# Nanobody variants against a bacterial SnoaL-like domain-containing protein

Target, a SnoaL-like domain-containing protein: MNTSDNKALVQHIHAELDKGNGQAFIDSLADDASWTLEGTTPWSRTYAGKEAIRDELIKPLFAQFAAPYASKTERIIAEDDRVVVLFSGDVPTKAGKRYNNRYCYVYRLEGGKVKELTEYFDTALVQQALEAPPAAAHAG

Starting nanobody, numbered sequentially along the chain: QLQLVESGGGLVQAGGSMRLSCAASGTISDLIVGWHRQAPGKQRELVAKIIKDVTIYDDSVKGRFTISRDNTKNTVYLQMNSLKVEDTAVYYCAARALAYDDFTYWGQGTQVTVSS

All structures and binding outcomes here come from computation, not measurement.

## Trial 1: Lys52Glu

Lys52Glu probably leaves the binder holding the target less tightly, according to the prediction. Lys52, in CDR2, rests against target His12, whereas the glutamate variant cannot be placed reliably. The charge reversal may be unwelcome near target Glu16. The starting design remains the parent sequence.

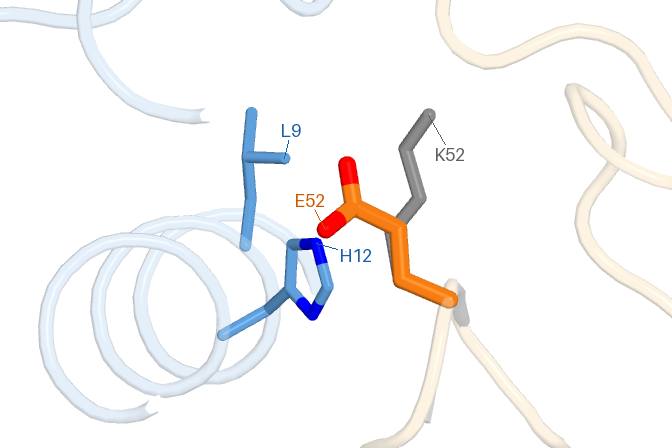
Lys52Glu overlaid on the parent's pose near target Leu9 and His12, with the old side chain gray, the new one orange and target residues blue. The close-ups each come from a single predicted structure, whose polar contacts are dashed; the discussion ignores those that don't recur across predictions.

## Trial 2: Arg96Lys/Tyr100Leu

With Arg96Lys/Tyr100Leu in CDR3, the binder is predicted to outbind the parent sequence by a wide margin. Lys96 keeps arginine's salt bridge to target Asp5, and Leu100 grazes that aspartate where tyrosine had no consistent contact. Elsewhere, binder Ile56, Ala99 and Asp101 gain packing against target Ser4, Gly111 and Met1, respectively. The smaller side chains may let the binder settle closer, though neither swap can be credited alone. Both are carried forward.

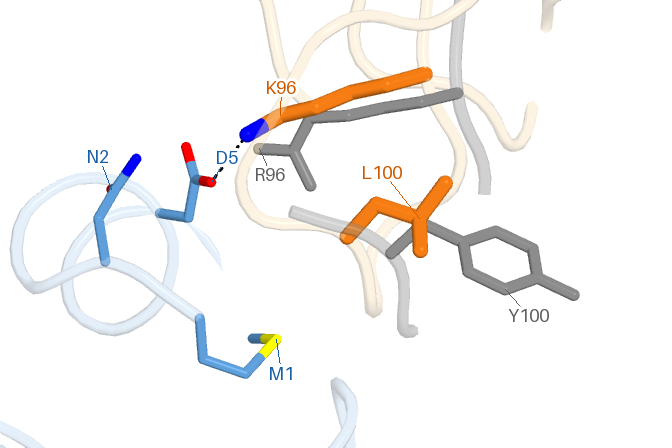
Arg96Lys/Tyr100Leu with target Met1, Asn2 and Asp5.

## Trial 3: Ile32Leu/Asp53Asn

For Ile32Leu/Asp53Asn, predicted binding deteriorates sharply relative to the parent sequence. In the parent, CDR1's Ile32 lies against target Asp5, and CDR2's Asp53 hydrogen-bonds to target His12 close to the like-charged Glu16. Asparagine should ease that repulsion, yet the variant has no dependable binding position, so the contacts do not explain the loss.

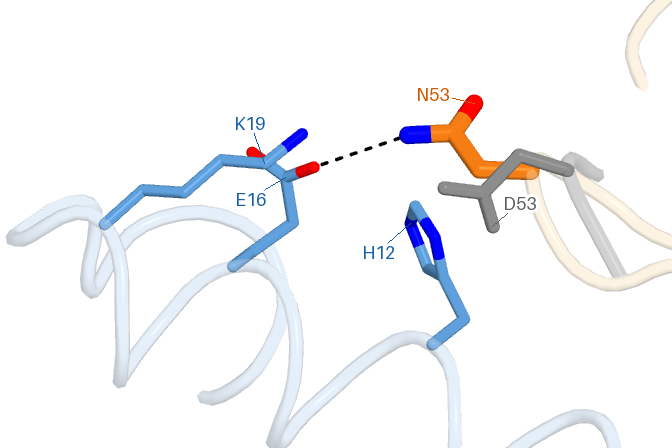
Asp53Asn with target His12, Glu16 and Lys19.

## Trial 4: Ile51Val/Lys96Tyr

Computed affinity after Ile51Val/Lys96Tyr is greatly reduced. Valine shortens a CDR2 side chain that touches target Asp5 and Ala8, while tyrosine removes a positive charge paired with Asp5. The variant's placement is uncertain. Losing the salt bridge is a plausible cause, but the two swaps are not separated.

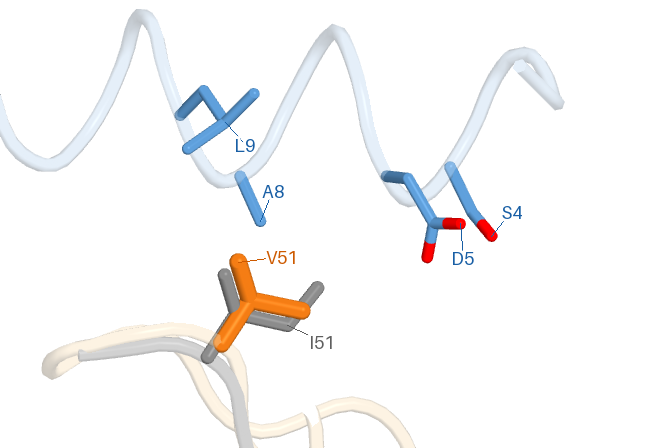
Ile51Val overlaid on the parent's pose, with target Ser4, Asp5, Ala8 and Leu9.

## Trial 5: Lys49His/Ala99His

Lys49His/Ala99His is expected to leave the binder gripping far less tightly. In the parent sequence, CDR2's Lys49 forms a hydrogen bond to target Ser4 and a salt bridge to Asp5, while CDR3's Ala99 sits against target Gly111. No convincing complex emerges for the variant. Histidine, shorter than lysine and mostly neutral, likely replaces Lys49 poorly and may also crowd position 99.

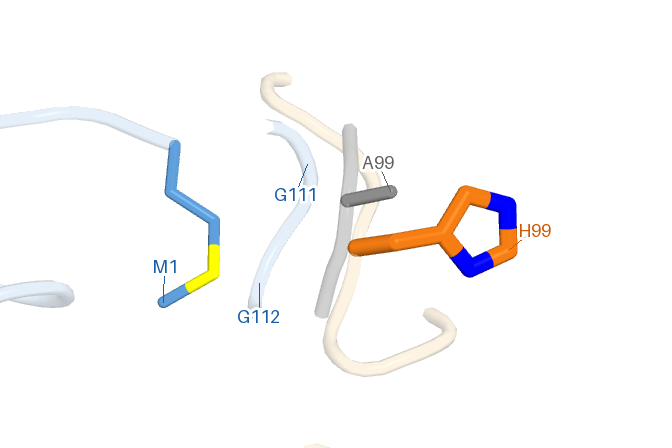
Ala99His with target Met1, Gly111 and Gly112.

## Trial 6: Lys96His

With Lys96His in place, the modelled binder appears to fall far short of the parent sequence. The salt bridge to target Asp5 disappears, and His96 finds no lasting partner. Binder Leu98 gains packing against target Met1 as binder Asp101 loses it. This single swap suggests that position 96 needs a long, positively charged side chain.

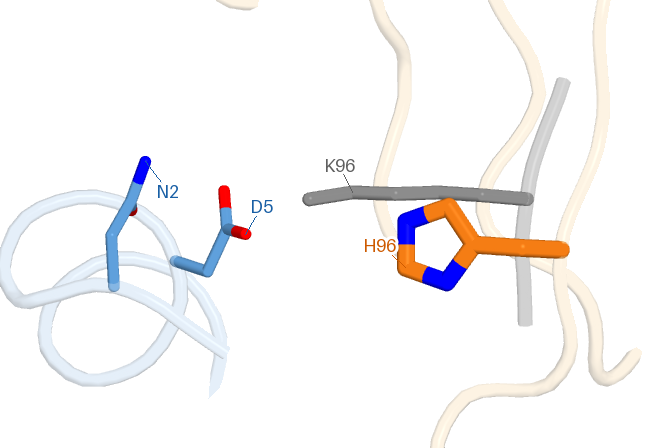
Lys96His with target Asn2 and Asp5.

## Trial 7: Ile51Tyr

For Ile51Tyr, predicted binding improves on the parent sequence. Isoleucine contacts target Asp5 and Ala8, whereas tyrosine lies against Ala8 and Leu9 on the same helix. The ring plausibly covers this nonpolar patch better, outweighing the loss of packing between binder Asp101 and target Met1. Tyr51 joins the parent sequence.

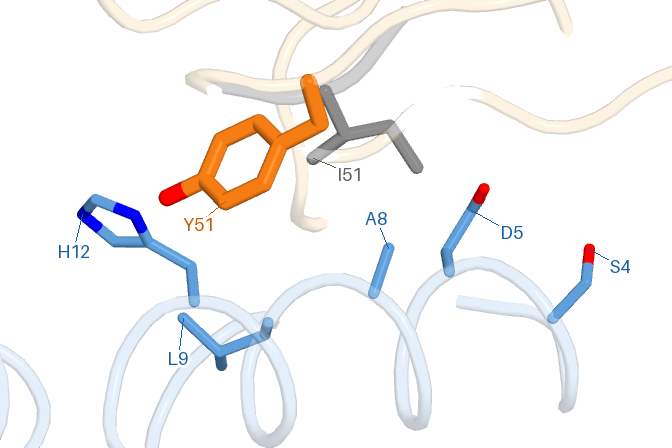
Ile51Tyr with target Ser4, Asp5, Ala8, Leu9 and His12.

## Trial 8: Leu98Val

Modelled affinity after Leu98Val is reduced. Leu98, in CDR3, spans target Met1, Leu9 and Gly112, but valine retains only Met1. Being one carbon shorter, it seems unable to reach the hydrophobic surface of Leu9.

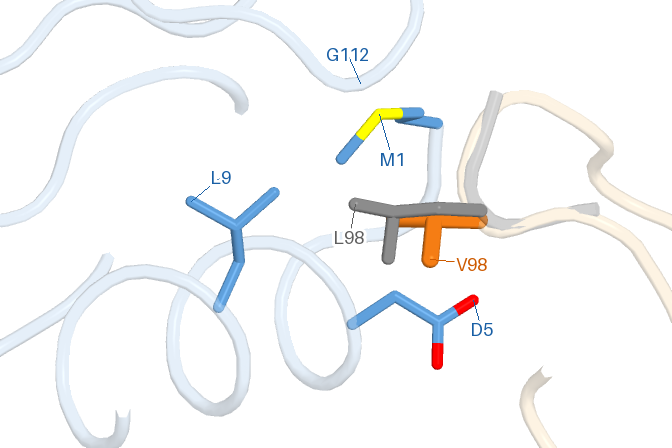
Leu98Val with target Met1, Asp5, Leu9 and Gly112.

## Trial 9: Lys49Ser

Lys49Ser is predicted to leave the binder attached much less tightly. Lysine engages both target Ser4 and Asp5, and with serine the binder has no well-defined position. A short, neutral side chain presumably supplies neither the reach nor the charge for those bonds.

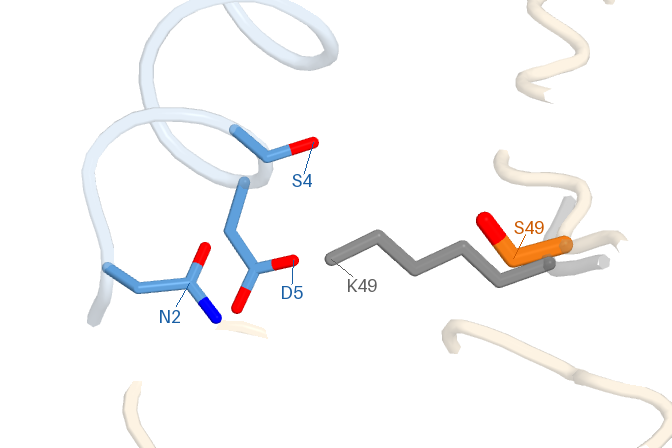
Lys49Ser with target Asn2, Ser4 and Asp5.

## Trial 10: Lys52His/Asp101Ile

With Lys52His/Asp101Ile in place, the binder is expected to underperform the parent sequence. His52 still leans on target His12. In CDR3, however, Asp101's hydrogen bond to the backbone of target Met1 gives way to faint contact with Met1 and Asn2. Isoleucine's side chain cannot form that bond, which may explain the decline, although His52 could contribute.

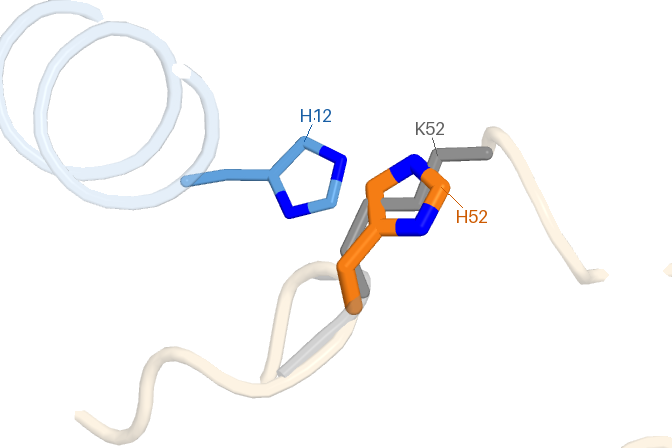
Lys52His with target His12.

## Trial 11: Lys49Pro

For Lys49Pro, computed binding deteriorates steeply against the parent sequence. Proline lacks the charged amine that bonds to target Ser4 and Asp5, and the variant yields no trustworthy arrangement. Proline may also distort the binder's strand, but the serine result suggests that losing lysine is damaging enough.

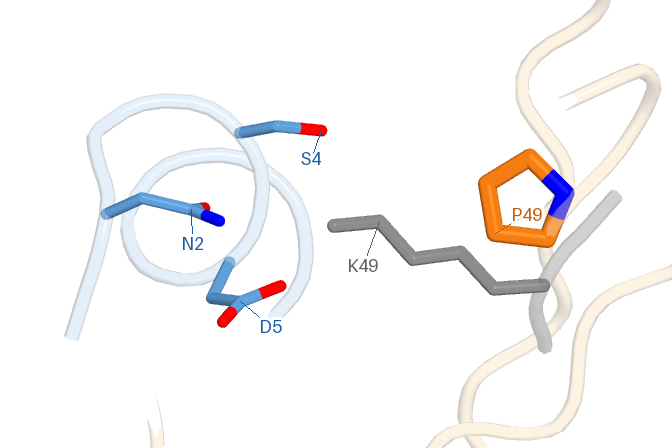
Lys49Pro with target Asn2, Ser4 and Asp5.

## Trial 12: Ala99Gly

Predicted affinity after Ala99Gly is improved. Ala99 rests on target Gly111 and shares a backbone-to-backbone hydrogen bond with target Met1, whereas glycine only brushes Gly111 and Gly112. These lighter contacts do not explain the gain, though glycine may let CDR3 adopt a more comfortable shape. Gly99 is carried forward.

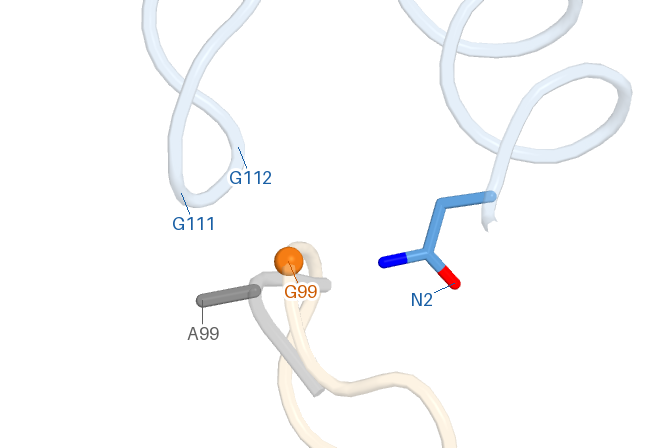
Ala99Gly with target Asn2, Gly111 and Gly112.

## Trial 13: Lys52Phe/Ile56Asp

Lys52Phe/Ile56Asp probably loosens the binder's hold, as modelled. Phe52 preserves the contact with target His12, but Asp56 only skims target Ser4, where CDR2's Ile56 sat snugly. Weaker packing and a more negative binder facing an acidic site could both matter, and neither swap is isolated.

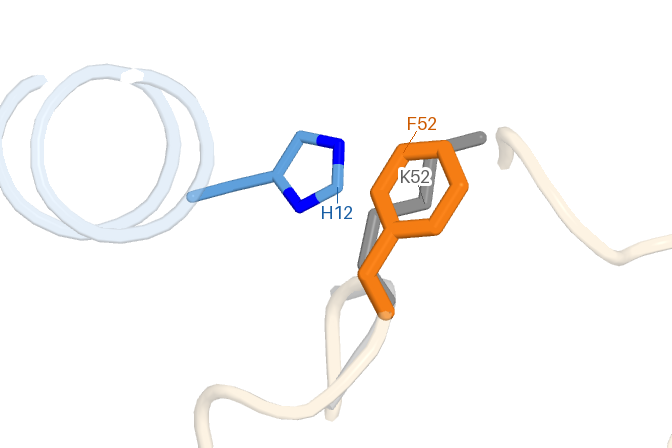
Lys52Phe with target His12.

## Trial 14: Leu98Ile

With Leu98Ile in place, the binder appears to roughly match the parent sequence in predicted binding. Isoleucine loses target Gly112 but, unlike valine, keeps Leu9, suggesting that Leu9 is the more valuable contact. The parent sequence retains Leu98.

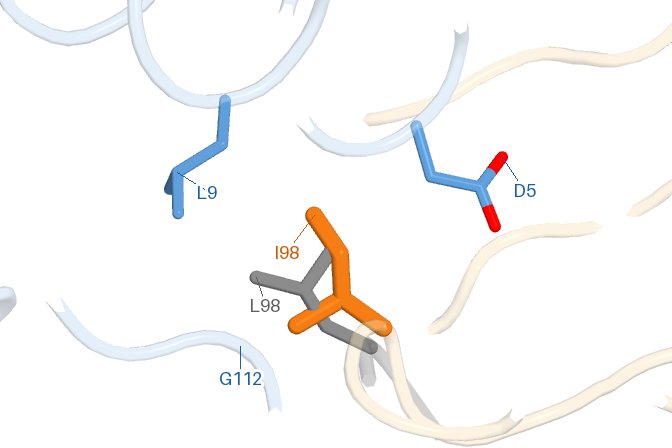
Leu98Ile with target Asp5, Leu9 and Gly112.

## Trial 15: Ile32Tyr/Lys96Tyr

For Ile32Tyr/Lys96Tyr, expected binding drops far below that of the parent sequence. Both original residues meet target Asp5, Ile32 through packing and Lys96 through a salt bridge, and the variant cannot be positioned with any certainty. As with Lys96His, the missing charge is a likely factor, and two bulky rings may add crowding.

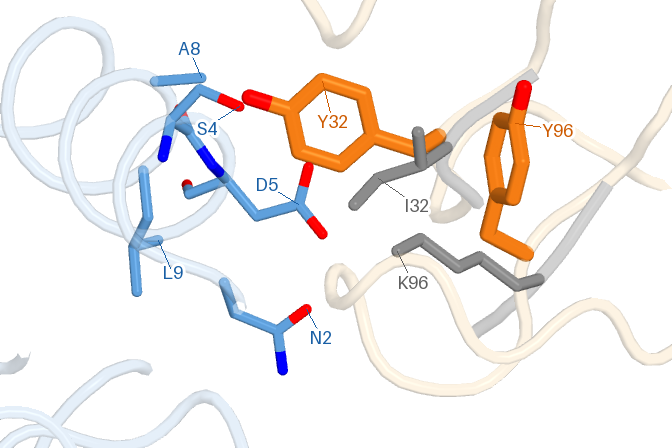
Ile32Tyr/Lys96Tyr overlaid on the parent's pose, with target Asn2, Ser4, Asp5, Ala8 and Leu9.

## Best design and what the target wants

The best design carries Ile51Tyr/Arg96Lys/Ala99Gly/Tyr100Leu. It has a confidently modelled interface and is predicted to bind far better than the start.

Final sequence: QLQLVESGGGLVQAGGSMRLSCAASGTISDLIVGWHRQAPGKQRELVAKIYKDVTIYDDSVKGRFTISRDNTKNTVYLQMNSLKVEDTAVYYCAAKALGLDDFTYWGQGTQVTVSS

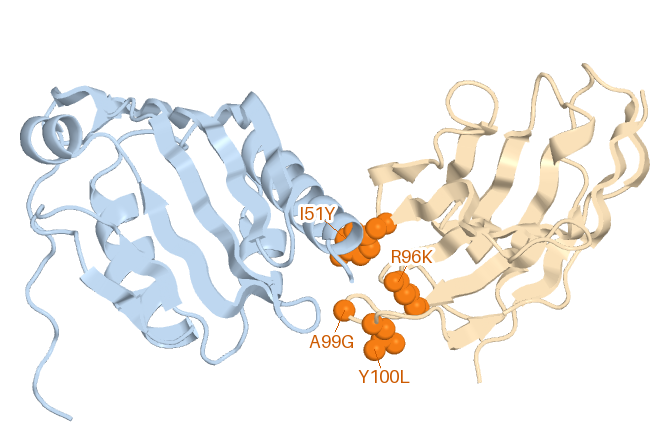
The final complex, with the target pale blue, the binder pale orange and side chains that differ from the start as orange spheres.

The predictions favor a binder that meets target Asp5 with two long, positive side chains, Lys49 and Lys96, with Ile32 packed alongside. Along the same target helix, they favor Tyr51's ring over Ala8 and Leu9, and leucine or isoleucine at binder position 98 to reach Leu9. Binder Ile56 covers target Ser4, binder Lys52 meets target His12, and binder Val54, never varied, touches target Ala8, Gln11 and His12. In CDR3, glycine is preferred at position 99.

The main thing to avoid is removing the positive charge at binder position 49 or 96, since every variant that does so fares far worse. The predictions also disfavor glutamate at 52 and valine at 98. Swaps at 32, 53, 56 and 101 occur only in losing pairs, so the needs of those positions are less certain.